# Fitting an antibody around an arginine on a LytTR domain

An arginine on one of the target's helices meets the antibody among acidic side chains, with another arginine and a pair of glutamates elsewhere in the site. The target is a LytTR family DNA-binding domain-containing protein from Flavobacteriaceae. All structures and binding effects here are model predictions, and experiments might show otherwise.

Target sequence: MFVRSDRRMIKIDFNAIIYIESYSDYIKIHLANETITTREAISAIEAKLPKEQFIRIHRSYILSIANITSFTHEEITINNKSLPISRSYKKDVLNILEKF

Starting antibody Fv: VH: QVQLTESGPGLVAPSQSLSITCTVSGFSLARYDFHWVRQPPGKGLEWLVVIDIDGDTDYNSALKSRLSISKDNSKSQVFLKMNSLQTDDTAMYYCARDGRETYWGQGTTLTVSS VL: DIELTQSPATLSVTPGDSVSLSCRASQSVESFLHWYQQKSHESPRLLIKYVSELQSGIPSRFSGSGSGTDFTLSINSVETEDFGMYFCQQEYSDPHTFGGGTKLEIK

Numbering is sequential along each chain. Antibody residues are marked VH or VL, and each design is built on and compared with the current lead.

## CDR-H3 and the glutamate pair

Q: VH Gly99 only grazes target Glu74. Does predicted binding survive VH G99Y intact?

A: Yes, and it improves, making this the current lead. The tyrosine rests against target Glu74 and Pro84 and hydrogen-bonds to Glu75, while the backbone of VH Arg100 gains a hydrogen bond to Glu74. The ring probably covers surface that glycine leaves bare.

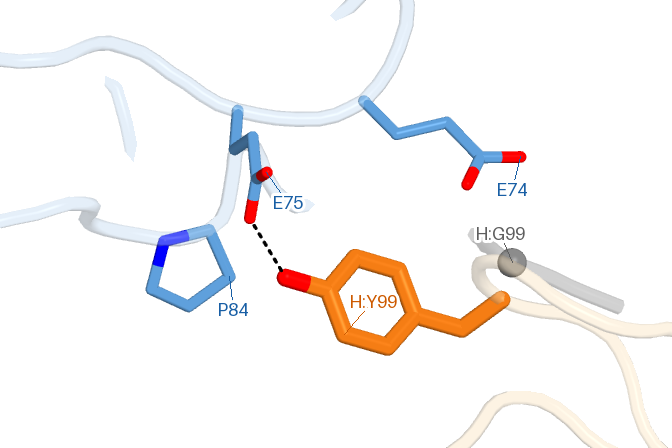
VH G99Y beside target Glu74, Glu75 and Pro84, with the old side chain gray, the new one orange and target residues blue. The close-ups each come from a single predicted structure, whose polar contacts are dashed; the text goes by what most predictions agree on, which may be fewer bonds.

## The heavy chain across the site

Q: VH Asp33 brushes target Arg87, while VH Asp54 forms a salt bridge with Arg59 and hydrogen-bonds to Ser86. What is the best estimate for VH D33E + D54L?

A: Binding weakens, by this estimate. VH Glu33 reaches Arg87, but VH Leu54, lying against target His58 and Arg59, loses the salt bridge and the Ser86 bond. Those losses may be responsible, though the swaps come together.

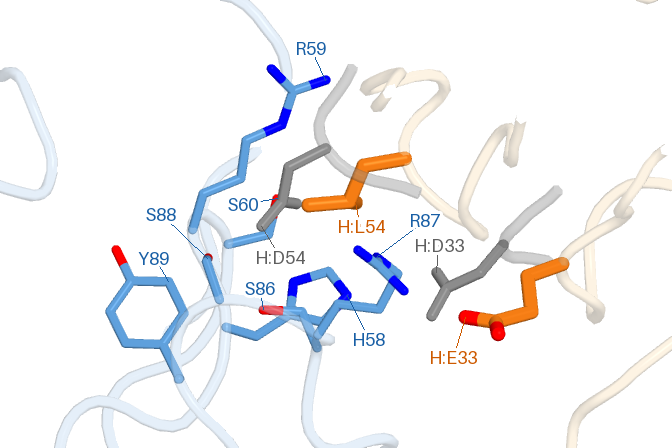
VH D33E + D54L near target His58, Arg59, Ser86 and Arg87.

Q: VH Gly55, in CDR-H2, makes no lasting target contact. Does VH G55D hurt or help predicted binding?

A: Neither, so the current lead stays. The aspartate also finds no steady partner.

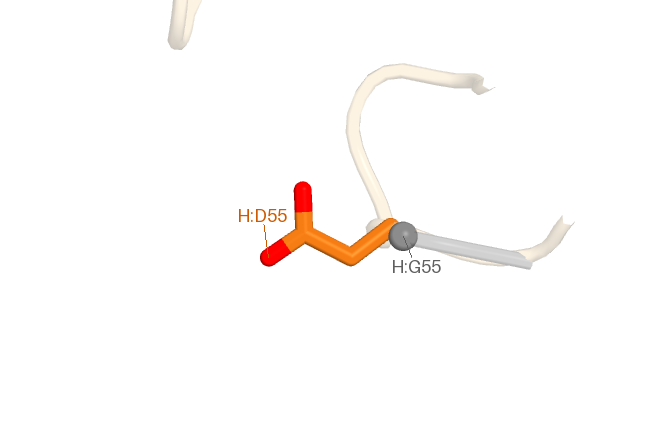
VH G55D, with no target residue close enough to draw.

Q: VH Asp33 skims target Arg87, and VH Tyr99 contacts Glu74, Glu75 and Pro84. Does modelled binding survive VH D33E + Y99G intact?

A: No, it weakens. VH Glu33 hardly reaches Arg87 here, the tyrosine's contacts largely vanish, and VH Arg100 loses its bond to Glu74. Undoing the earlier gain is the likely cost.

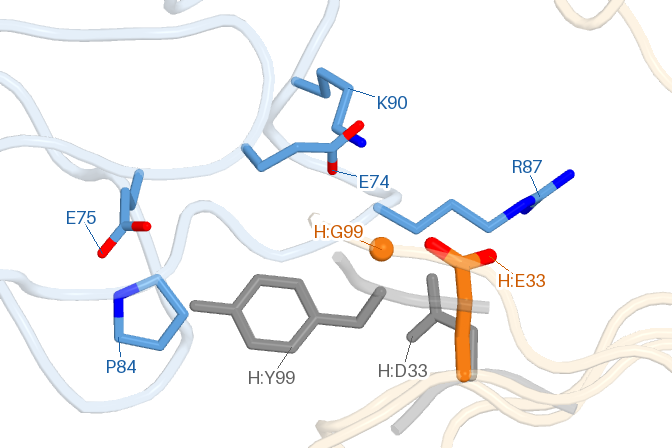
VH D33E + Y99G near target Glu74, Glu75, Pro84 and Arg87.

Q: VL Ser31 hydrogen-bonds to target His73, and VH Tyr99 lies against Glu74 and Pro84. Would VH Y99G + VL S31G strengthen, weaken or preserve binding?

A: The prediction is weaker binding. Neither glycine keeps those contacts. Losing tyrosine again looks costly, but the serine's share cannot be separated.

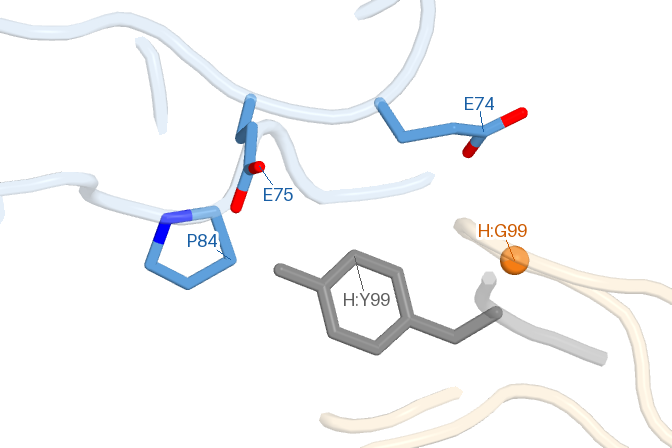
VH Y99G beside target Glu74, Glu75 and Pro84.

## Around the target's arginines

Q: VH Asp33, in CDR-H1, has only a glancing contact with target Arg87. Does VH D33E alone hurt or help?

A: It is predicted to help, and joins the current lead. Glutamate sits against Arg87 and forms a salt bridge, its extra carbon apparently supplying the reach. VH Asp52 also gains a bond to that arginine's backbone. This suggests the partner swaps caused the earlier setbacks with D33E.

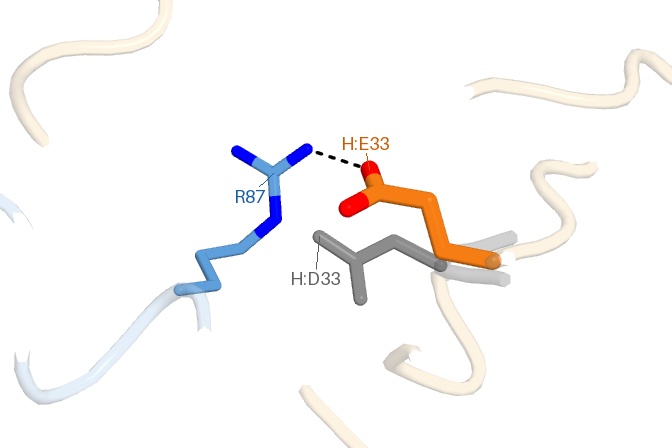
VH D33E beside target Arg87.

Q: VH Asp56 lightly touches target Arg59 and Ser88. Does predicted binding survive VH D56T intact?

A: Yes, about intact, and the current lead is unchanged. Threonine settles against Arg59, perhaps trading a loose charge attraction for closer contact.

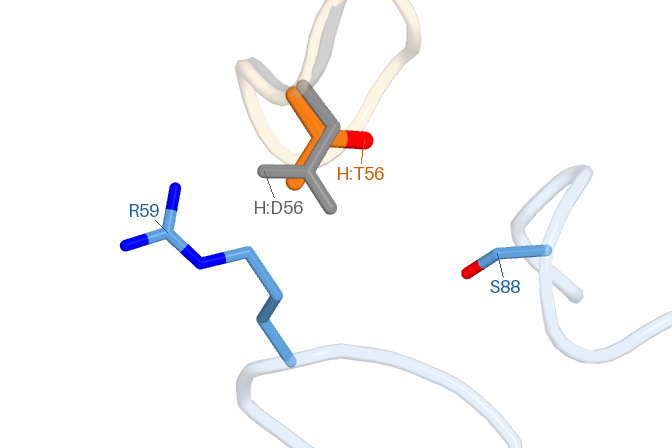
VH D56T near target Arg59 and Ser88.

Q: VH Gly55 now grazes target Arg59, while VL His96 touches and hydrogen-bonds to Arg87. What is the estimate for VH G55D + VL H96A?

A: Binding strengthens, by this estimate, and both swaps carry forward. VH Asp55 remains peripheral, VL Ala96 scarcely meets Arg87, and VH Asp54 gains a bond to the Arg59 backbone. A smaller side chain may let Arg87 settle among nearby acids. G55D was neutral earlier, but H96A is never tested alone, so the credit is uncertain.

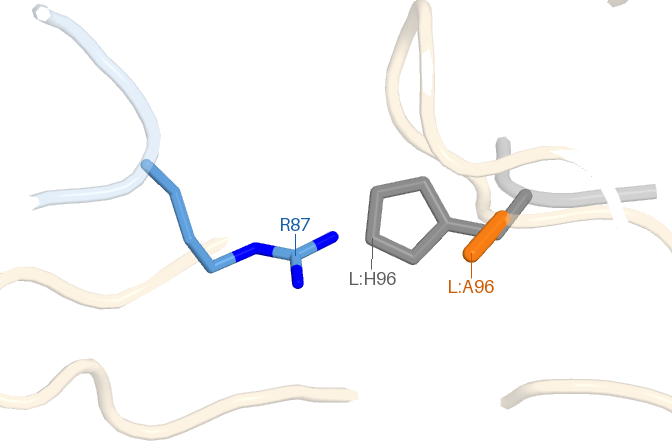
VL H96A beside target Arg87.

## The His73 to Glu75 stretch

Q: VH Tyr99 nestles against target Glu74, Glu75 and Pro84, hydrogen-bonding to Glu75. Does VH Y99F hurt or help?

A: It hurts badly in the prediction, and the current lead stands. The antibody can no longer be placed reliably on the target. Phenylalanine lacks only the hydroxyl, which suggests the Glu75 bond matters.

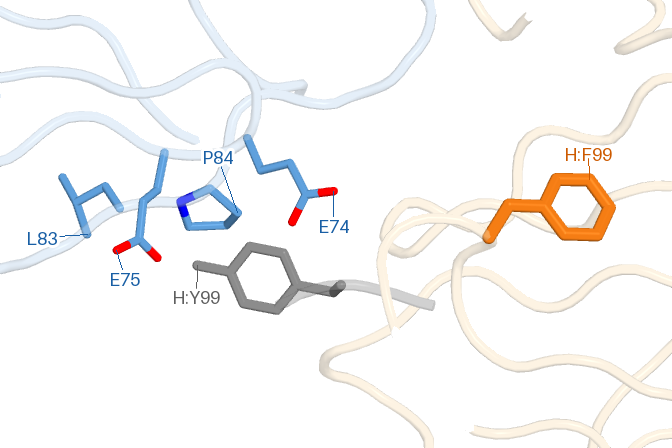
VH Y99F laid onto the earlier design's pose, near target Glu74, Glu75, Leu83 and Pro84.

Q: VL Ser31 hydrogen-bonds to target His73, and VL Tyr50 leans on His73 and Glu74 while bonding to Glu74 and Lys90. Does computed binding survive VL S31P + Y50S intact?

A: No, it weakens. Both new residues touch His73, and VL Ser50 bonds to it, but the tyrosine's links to Glu74 and Lys90 disappear. Serine is probably too short, although the proline may contribute.

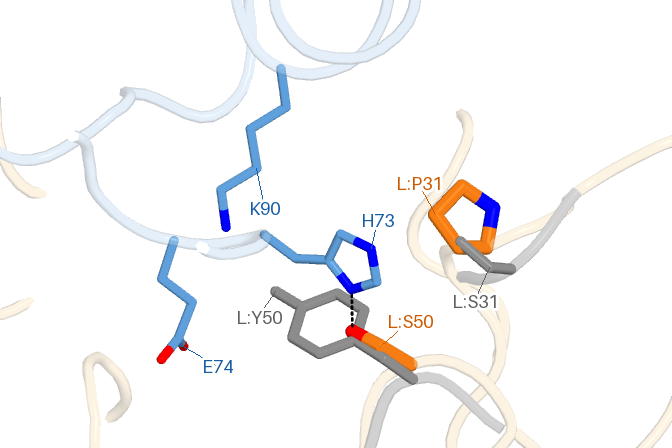
VL S31P + Y50S near target His73, Glu74 and Lys90.

Q: VH Asp98 sits close to the like charge of target Glu74. Would VH D98I strengthen, weaken or preserve binding?

A: It weakens sharply, by this estimate, and no dependable binding arrangement emerges. The contacts do not explain this, since removing repulsion should help. The aspartate might support the shape of CDR-H3.

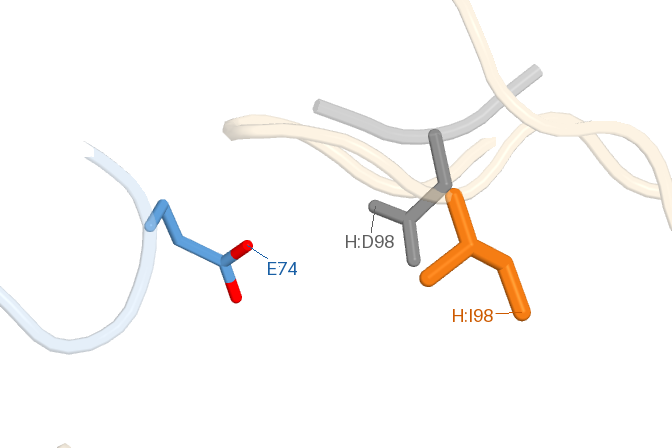
VH D98I near target Glu74.

Q: VH Arg100 forms a salt bridge with target Glu75 and a backbone bond to Glu74, while VL Tyr92 contacts Lys91. Does VH R100G + VL Y92K hurt or help?

A: The pair is predicted to hurt greatly. Glycine loses both interactions. VL Lys92 keeps the tyrosine's contact and backbone bond but puts positive charge beside target Lys91. Either swap could be costly.

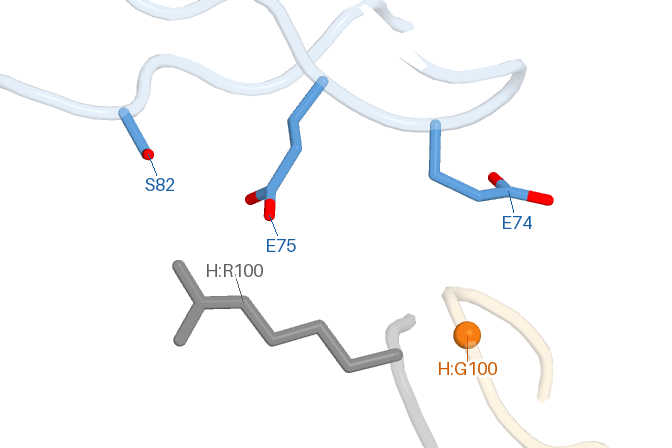
VH R100G near target Glu74, Glu75 and Ser82.

## Side chains facing Arg87 and Glu74

Q: VH Val50 rests against target Arg87. Does predicted binding survive VH V50Q intact?

A: No, it weakens. Glutamine adds a hydrogen bond to Arg87, but VH Glu33 loses its close packing there. The longer side chain may crowd the pocket.

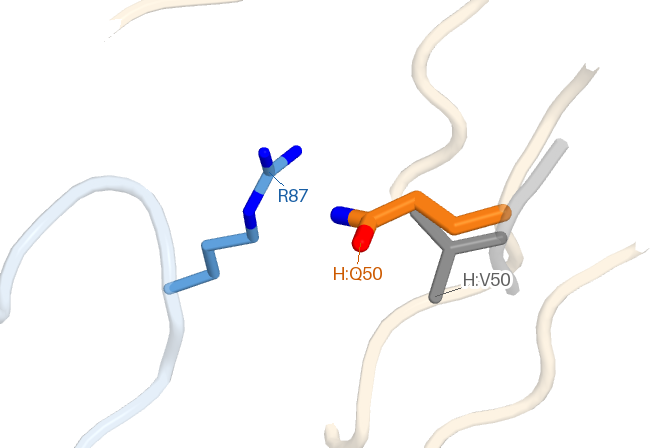
VH V50Q beside target Arg87.

Q: VH Tyr99 spans target Glu74, Glu75 and Pro84. What is the estimate for VH Y99S?

A: Binding is estimated to be far weaker. Serine just brushes Glu74, and VH Arg100 loses its backbone bond. Taken with glycine and phenylalanine, this suggests the position needs both the ring and the hydroxyl it holds out toward Glu75.

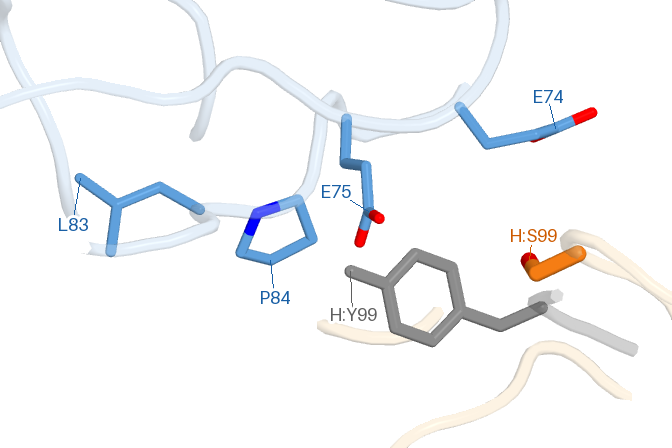
VH Y99S near target Glu74, Glu75, Leu83 and Pro84.

Q: VL Lys49, a framework residue, forms a salt bridge with target Glu74. Does VL K49Q hurt or help?

A: It hurts predicted binding, and the current lead remains. Neutral glutamine hardly contacts Glu74, so the lost charge pairing is the likely reason.

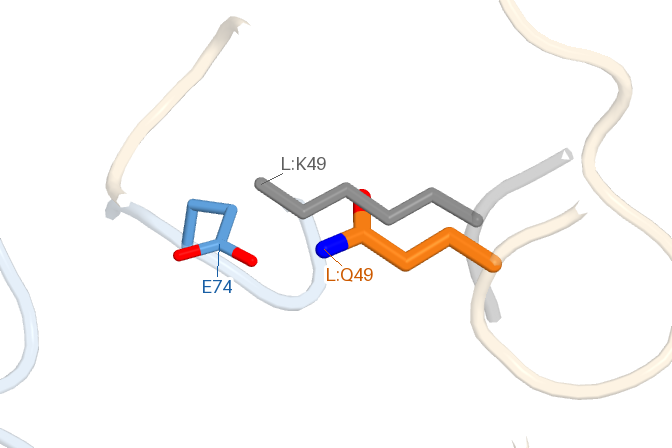
VL K49Q near target Glu74.

## The whole interface

The best design carries VH D33E + G55D + G99Y and VL H96A. It is predicted to bind far better than the start, with moderate confidence in the modelled interface.

Final sequence: VH: QVQLTESGPGLVAPSQSLSITCTVSGFSLARYEFHWVRQPPGKGLEWLVVIDIDDDTDYNSALKSRLSISKDNSKSQVFLKMNSLQTDDTAMYYCARDYRETYWGQGTTLTVSS VL: DIELTQSPATLSVTPGDSVSLSCRASQSVESFLHWYQQKSHESPRLLIKYVSELQSGIPSRFSGSGSGTDFTLSINSVETEDFGMYFCQQEYSDPATFGGGTKLEIK

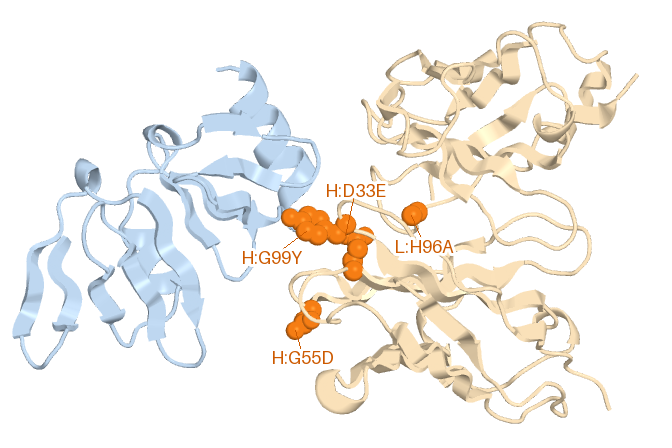
The final complex, with the target pale blue, the antibody pale orange and changed side chains as orange spheres.

The predictions favor acids around target Arg87, which forms salt bridges with VH Glu33, VL Glu91 and VL Asp94. They also favor compact neighbors, with valine at VH 50 and, less certainly, alanine at VL 96. Near target Arg59 and Ser86, aspartate seems to suit VH 54, while VH 55 and 56 tolerate the swaps tried.

At target Glu74 and Glu75, the predictions favor tyrosine at VH 99 and lysine at VL 49, and probably arginine at VH 100 and tyrosine at VL 50. They argue against stripping these charges and hydrogen bonds, crowding Arg87, or replacing VH Asp98 with isoleucine just because its charge looks mismatched.